The target is a BON domain-containing protein from a Caldilineaceae bacterium.

Target sequence: MVKVSNNAAEKMVAWRVRDAMARHPSLNSASARIDVRTERNEAGQLVVVLHGWTLDEQLHRLAFRLAMNATACPVQIKLATADKPETKQRRKQKSDAAHI

Starting nanobody, numbered sequentially along the chain: EVQLAESGGGLVEPGGSLRLSCAASGRTSSINAMGWGRQAPGKQRELVATININGYTDYVDSVKGRFTISRDNAKNTVYLQMNSLKPEDTAVYYCNALHVVTEYEQAYSWGQGTQVTVSS

Backbone model:
Amino acid sequence: MVKVSNNAAEKMVAWRVRDAMARHPSLNSASARIDVRTERNEAGQLVVVLHGWTLDEQLHRLAFRLAMNATACPVQIKLATADKPETKQRRKQKSDAAHI
Amino acid sequence: EVQLAESGGGLVEPGGSLRLSCAASGRTSSINAMGWGRQAPGKQRELVATININGYTDYVDSVKGRFTISRDNAKNTVYLQMNSLKPEDTAVYYCNALHVVTEYEQAYSWGQGTQVTVSS
Repeated sequence: MVKVSNNAAEKMVAWRVRDAMARHPSLNSASARIDVRTERNEAGQLVVVLHGWTLDEQLHRLAFRLAMNATACPVQIKLATADKPETKQRRKQKSDAAHI
Repeated sequence: EVQLAESGGGLVEPGGSLRLSCAASGRTSSINAMGWGRQAPGKQRELVATININGYTDYVDSVKGRFTISRDNAKNTVYLQMNSLKPEDTAVYYCNALHVVTEYEQAYSWGQGTQVTVSS
């Protein structure tokens, strides 16, 4: 009958992950901008997807770990690493991580 | 390199109960979540219930209020208490473990499955 997933449960998962990140002192507005989303994969499984950016790769790993600890769902990283100001004029052959 | 062993399946009448168990062995230190999926004949496998290392749970809507997942961390074992069983719950139930493979990557390991049949 209805194919739409339970939006309240998806919102709760996203909020719990968001809360875990907001509480960690190394993830603040100066170091990161992380958008926590949920998606369903082809098998119908809920997946937490982290979009946005952090200052460095260590913060990517921290965000991934915090998300994994706050949810039973699989976590996917689509974060970018912030570039140096003077390198932005070149290319974006860098990692496959998504940027906001 | 994680092995999962399910038990507790069987035949039960509608309204009855079963308790499934799954013990993990091998490289269990990388496991972040364990749970159960199920596959009815001719259907795709669906996740039913999961529990992570910190005790957060998630359930598919059709089993909320009827099924309860729990974990015994000392034994690397998860349980699925299934109450108020319905014919629609008939499926092979597979244990799974979600484990970290690399810094940014998780993968599932799946068990062999245990049959649950709800029939009058």

All structures, and all verdicts on whether a mutation helps, hurts or preserves binding, come from computation rather than measurement.

Round 1. The binder's CDR3 residue Tyr104 hydrogen-bonds to target Glu57 and rests against His60, Arg61 and Ile77. What does Tyr104→Arg do?

Result: Predicted affinity is essentially unchanged, and the starting design remains the incumbent. Arg104 hydrogen-bonds to target His60 and meets Ile77 through both packing and a backbone hydrogen bond, perhaps offsetting the lost contacts.

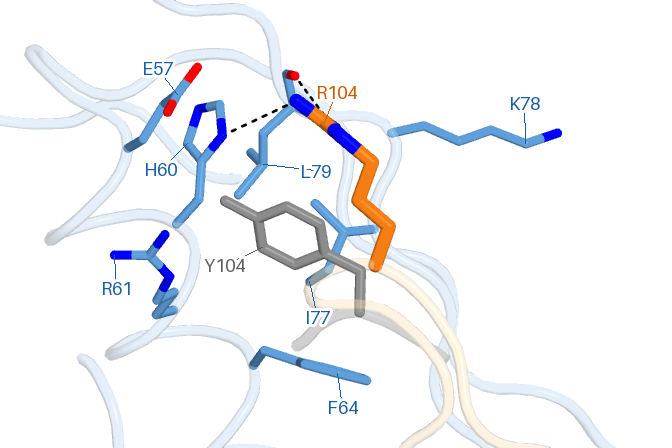
Tyr104→Arg near target Glu57, His60, Arg61 and Ile77, with the old side chain gray, the new one orange and target residues blue. Throughout, dashed lines are the polar contacts of just the one model drawn; the description keeps to bonds found in a majority of the models.

Round 2. Binder Asn32 (CDR1) hydrogen-bonds to the target backbone at Met68, and Asn52 (CDR2) does so at Met68, Asn69 and Thr71. Leu98 (CDR3) lies against target Pro74. How does Asn32→Ser + Asn52→Asp + Leu98→Arg fare?

Result: It is a poorer predicted binder, with no reliable placement on the target. Aspartate lacks asparagine's hydrogen-bond donor, which may matter, but any of the mutations could contribute.

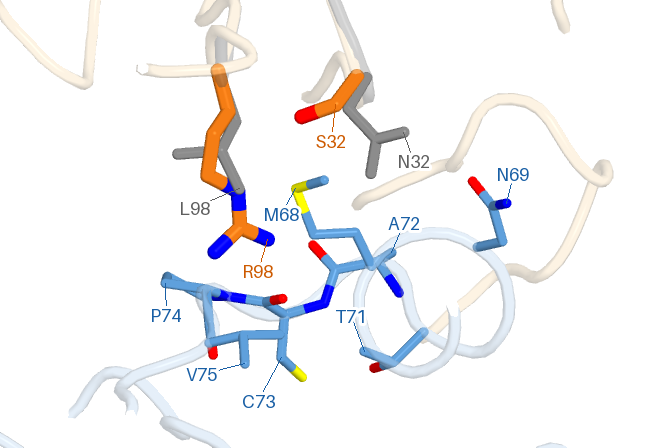
Leu98→Arg and Asn32→Ser, overlaid on the earlier pose, near target Met68 and Pro74.

Round 3. Binder Ala33 (CDR1) grazes target Ala72, while Glu103 (CDR3) forms a salt bridge with target Arg61. What follows from Ala33→Tyr + Glu103→Asn?

Result: The pair is expected to reduce affinity sharply. No dependable complex emerges; crowding by tyrosine and loss of the charge pair are both plausible causes.

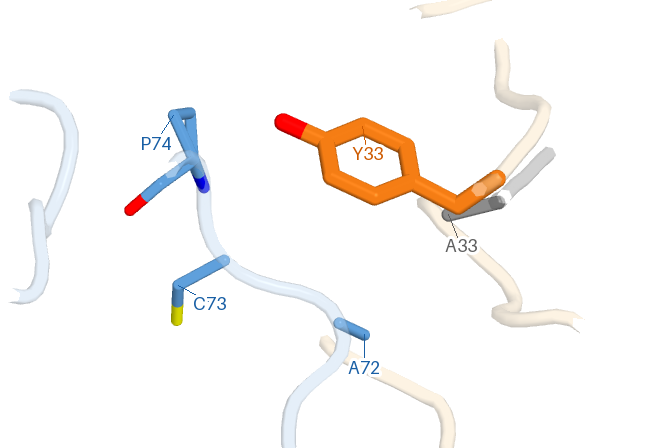
Ala33→Tyr beside target Ala72, Cys73 and Pro74.

Round 4. Binder Asn32 contacts target Met68, and Tyr104 reaches target Glu57, His60, Arg61 and Ile77. How does Asn32→His + Tyr104→Phe compare?

Result: This better predicted binder becomes the incumbent. Both old hydrogen bonds disappear, but His32 still leans on Met68, and Phe104 adds target Phe64 to its packing partners. Nonpolar contact may outweigh those bonds, though neither mutation can be credited alone.

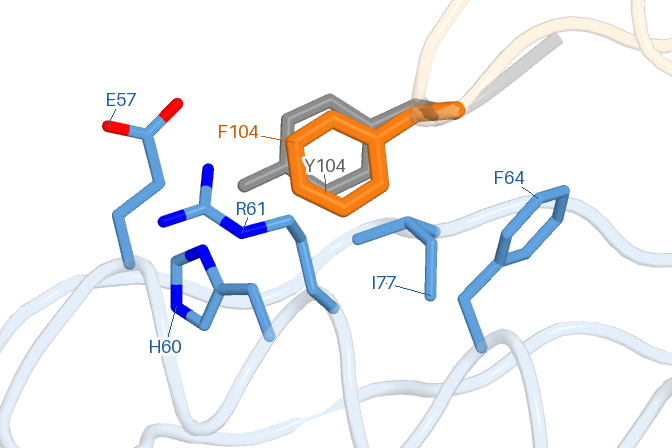
Tyr104→Phe among target Glu57, His60, Arg61, Phe64 and Ile77.

Round 5. In the binder's CDR2, Tyr56 covers target Arg16, Asn69 and Ala70, and Asp58 skims Ala72 and Cys73. What about Tyr56→Ser + Asp58→Glu?

Result: The variant is predicted to bind much more weakly, and its position is uncertain. Serine probably cannot replace the ring's broad surface, although Glu58 may share the blame.

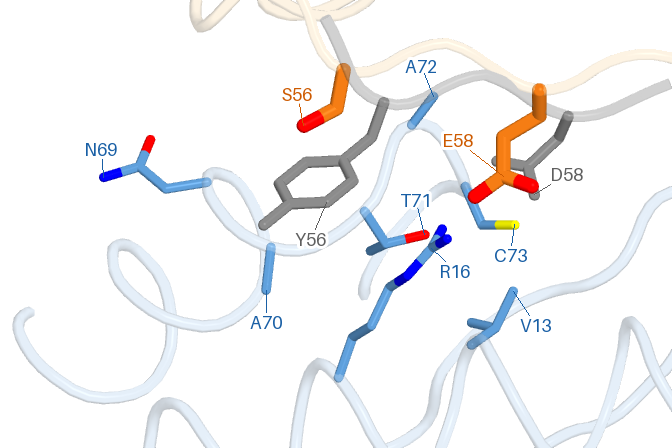
Tyr56→Ser and Asp58→Glu near target Arg16, Asn69, Ala70 and Cys73.

Round 6. Binder His32 touches target Met68, Ile51 (CDR2) brushes Ala72, and Phe104 fits against His60, Arg61, Phe64 and Ile77. What comes of His32→Leu + Ile51→Val + Phe104→Tyr?

Result: It is a far poorer predicted binder, lacking a convincing pose. The starting design accommodated Tyr104, so suspicion falls on Leu32, Val51 or the combination.

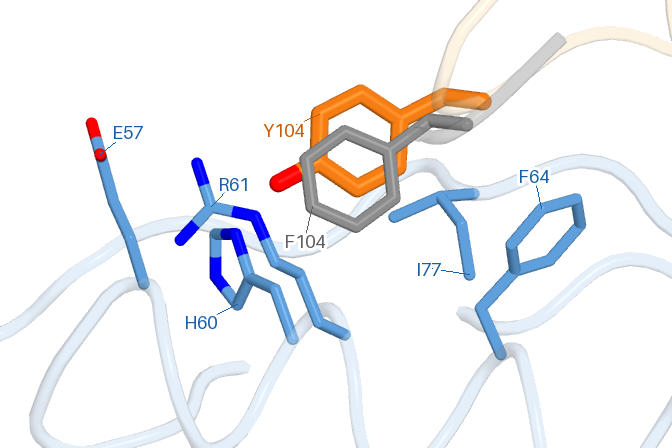
Phe104→Tyr near target Glu57, His60, Arg61 and Phe64.

Round 7. Binder Ala33 lightly contacts target Ala72, Tyr56 lies over Arg16, Asn69 and Ala70, and Glu105 (CDR3) grazes Phe64. How does Ala33→Glu + Tyr56→Phe + Glu105→Ile do?

Result: Predicted affinity falls steeply, and no trustworthy pose is found. As in round 3, enlarging residue 33 may crowd the target's loop, but its effect is not isolated.

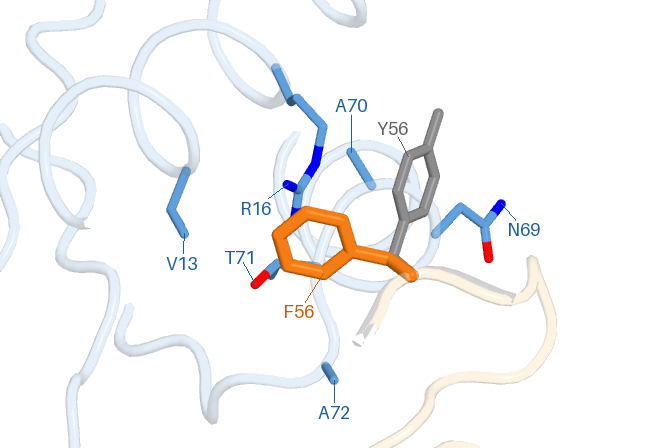
Tyr56→Phe, overlaid on the earlier pose, near target Arg16, Asn69 and Ala70.

Round 8. Binder Asn54 (CDR2) hydrogen-bonds to the backbone of target Asn69, and Leu98 sits on Pro74. What is the effect of Asn54→Ala + Leu98→Met?

Result: The mutations are expected to reduce affinity. Ala54 cannot make the side-chain hydrogen bond, Met98 trades Pro74 for target Met68, and binder Val100 loses Met68. Any of these losses could matter.

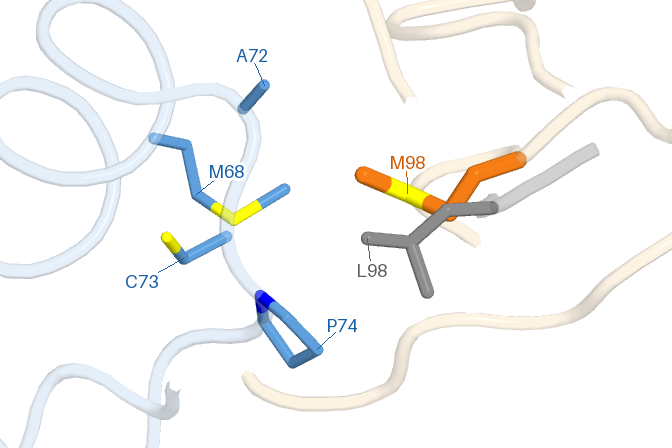
Leu98→Met near target Met68 and Pro74.

Round 9. Binder Tyr108 (CDR3) hydrogen-bonds to target Gln45 and packs against it and Pro74. What does Tyr108→Arg change?

Result: Predicted binding holds about level, so the incumbent stays. Arg108 only brushes those residues, and binder Gln106 loses contact with target Met68, suggesting that these contacts are dispensable.

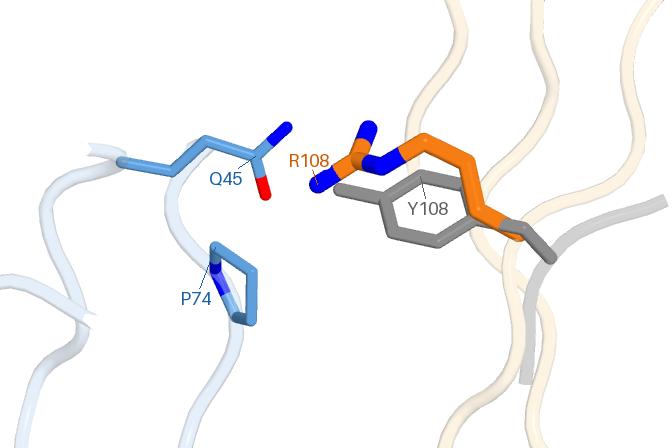
Tyr108→Arg beside target Gln45 and Pro74.

Round 10. Binder Asp58 skims target Ala72 and Cys73, Ala107 (CDR3) has no lasting contact, and Tyr108 meets Gln45 and Pro74. How does Asp58→Tyr + Ala107→Ser + Tyr108→Arg fare?

Result: Affinity is expected to stay about the same, and the incumbent stands. Tyr58 reaches target Val13, Arg40, Leu46 and Cys73, Ser107 stays clear, and Arg108 makes only glancing contact. Binder Val100 shifts from target Met68 to Phe64, while Tyr56 gains Thr71 and Gln106 gains Val75. Gains and losses may cancel.

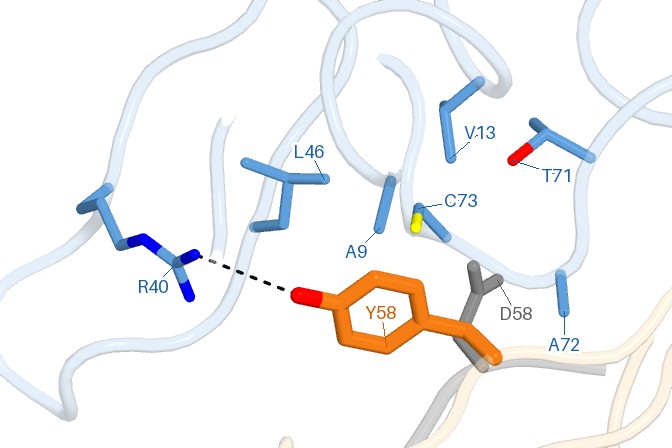
Asp58→Tyr near target Val13, Arg40, Leu46 and Cys73.

Round 11. Binder Thr50 (CDR2) and Asp58 both graze target Ala72, while Asn52 bonds to the backbone of Met68, Asn69 and Thr71. What happens with Thr50→Val + Asn52→Leu + Asp58→His?

Result: Much weaker binding is predicted, with no settled pose. Leucine's side chain cannot hydrogen-bond, making position 52 a likely but unproven cause.

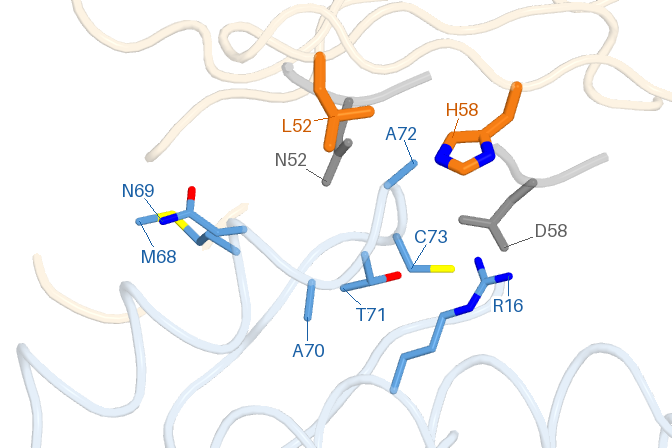
Asn52→Leu and Asp58→His along target Met68 through Cys73.

Round 12. Binder Tyr56 covers target Arg16, Asn69 and Ala70, Leu98 contacts Pro74, and Phe104 spans His60, Arg61, Phe64 and Ile77. How does Tyr56→Leu + Leu98→Ile + Phe104→Leu compare?

Result: It is a poorer predicted binder. Ile98 keeps Pro74, but Leu56 reaches only Ala70 and Thr71, Leu104 only His60 and Arg61, and binder Asn52 loses its bond to Asn69. The leucines seem to cover too little surface.

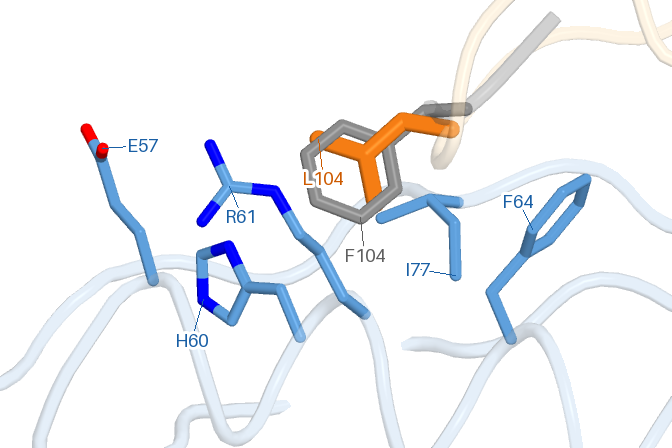
Phe104→Leu among target His60, Arg61, Phe64 and Ile77.

Round 13. Binder Tyr56 rests on target Arg16, Asn69 and Ala70, while Gln106 (CDR3) touches Phe64 and Met68 and hydrogen-bonds to the Val75 backbone. What does Tyr56→His + Gln106→Glu do?

Result: A large drop in affinity is expected, and the binder cannot be placed reliably. Histidine offers a smaller ring, and glutamate puts charge beside nonpolar residues; either could be costly.

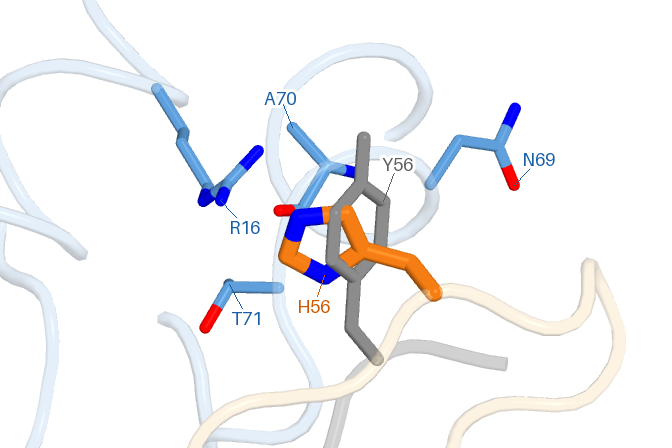
Tyr56→His near target Arg16, Asn69, Ala70 and Thr71.

Round 14. Binder Phe104 nestles against target His60, Arg61, Phe64 and Ile77. What is the outcome of Phe104→Gly?

Result: This single mutation gives a far poorer predicted binder with no credible pose. Glycine removes the side chain and may loosen CDR3. Since arginine matched tyrosine here, bulk appears more essential than aromaticity.

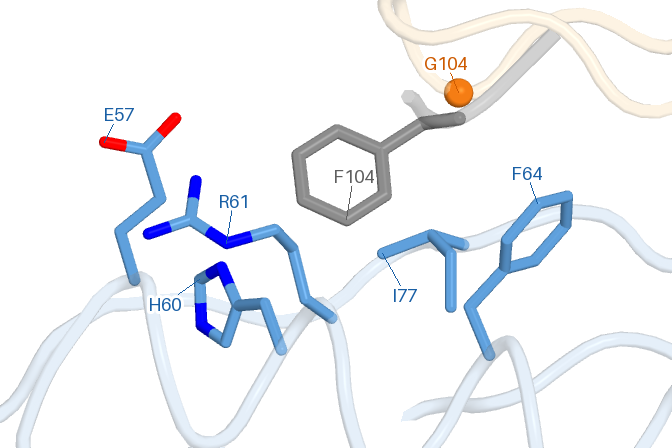
Phe104→Gly, overlaid on the earlier pose, near target His60, Arg61, Phe64 and Ile77.

Round 15. Binder Asn52 bonds to the target backbone at Met68, Asn69 and Thr71, and Leu98 lies on Pro74. How does Asn52→Ser + Leu98→Arg fare?

Result: The design is predicted to bind more weakly. Arg98 keeps Pro74 and hydrogen-bonds to the backbone of Ala72 and Cys73, but Ser52 merely touches Ala72. Binder Val100 also loses Met68, and Tyr108 loses Pro74. The new bonds apparently cannot compensate.

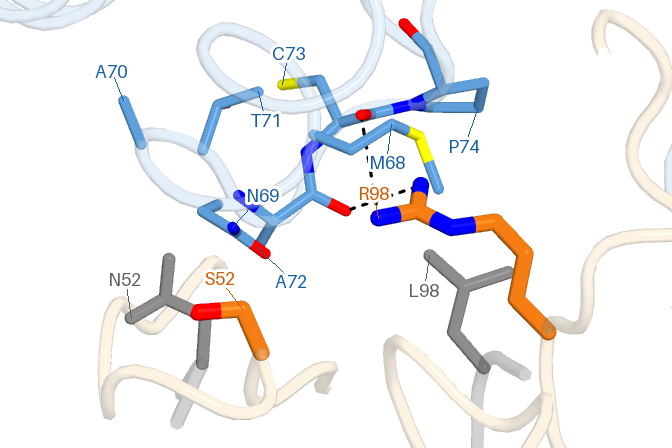
Asn52→Ser and Leu98→Arg along target Met68 through Pro74.

Round 16. Binder Asp58 has only faint contact with target Ala72 and Cys73. What does Asp58→Tyr do alone?

Result: It is expected to enhance affinity and joins the incumbent. Tyr58 packs against target Val13, Leu46 and Cys73 and hydrogen-bonds to Arg40, a patch that seems to suit a ring with a polar tip. The accompanying mutations in round 10 apparently masked this benefit.

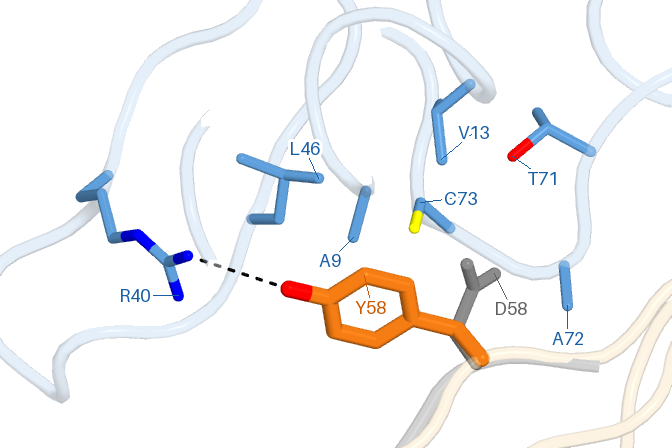
Asp58→Tyr among target Val13, Arg40, Leu46 and Cys73.

Round 17. Binder Ile53 (CDR2) grazes target Asn69, His99 (CDR3) has no lasting contact, and Tyr108 now packs only on Pro74. What follows from Ile53→Arg + His99→Arg + Tyr108→Arg?

Result: Tighter binding is predicted, and all three are kept. Arg53 and Arg99 make no steady contact, and Arg108 only brushes target Gln45 and Pro74, so their own contacts do not explain the gain. The effect may be indirect: binder His32 gains a hydrogen bond to the Thr71 backbone, Ala33 meets Ala72 and Val100 meets Phe64, although Gln106 loses Met68.

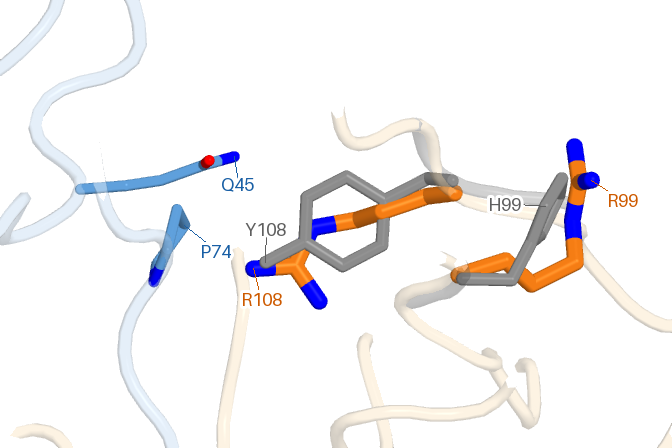
Tyr108→Arg and His99→Arg, with target Gln45 and Pro74.

The best design overall carries Asn32→His + Ile53→Arg + Asp58→Tyr + His99→Arg + Tyr104→Phe + Tyr108→Arg. It is a far better predicted binder than the start, with a confidently modelled interface.

Final sequence: EVQLAESGGGLVEPGGSLRLSCAASGRTSSIHAMGWGRQAPGKQRELVATINRNGYTYYVDSVKGRFTISRDNAKNTVYLQMNSLKPEDTAVYYCNALRVVTEFEQARSWGQGTQVTVSS

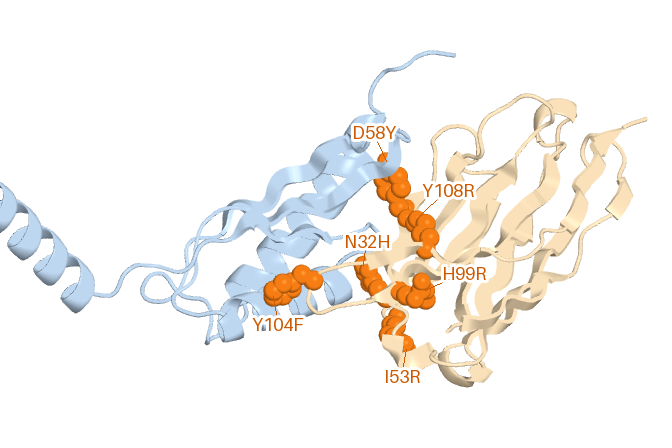
The final complex, with the target pale blue, the binder pale orange and side chains that differ from the start as orange spheres.

The predictions favor large side chains at three binder positions: phenylalanine at 104 against target His60, Arg61, Phe64 and Ile77; tyrosine at 58 against Val13, Arg40, Leu46 and Cys73; and tyrosine at 56 over Arg16, Asn69 and Ala70. Between these patches, the target backbone from Met68 to Thr71, where a helix gives way to a loop, suits hydrogen-bonding partners such as binder His32, Asn52 and Asn54.

They also favor keeping binder Ala33 small beside target Ala72, Leu98 on Pro74, Glu103 paired with Arg61 and Gln106 bonded to the Val75 backbone, while position 108 tolerates arginine. The clearest thing to avoid is removing the side chain at 104. Replacing Asn52 or Tyr56, or enlarging Ala33, also looks unfavorable, though that evidence comes only from combined mutations.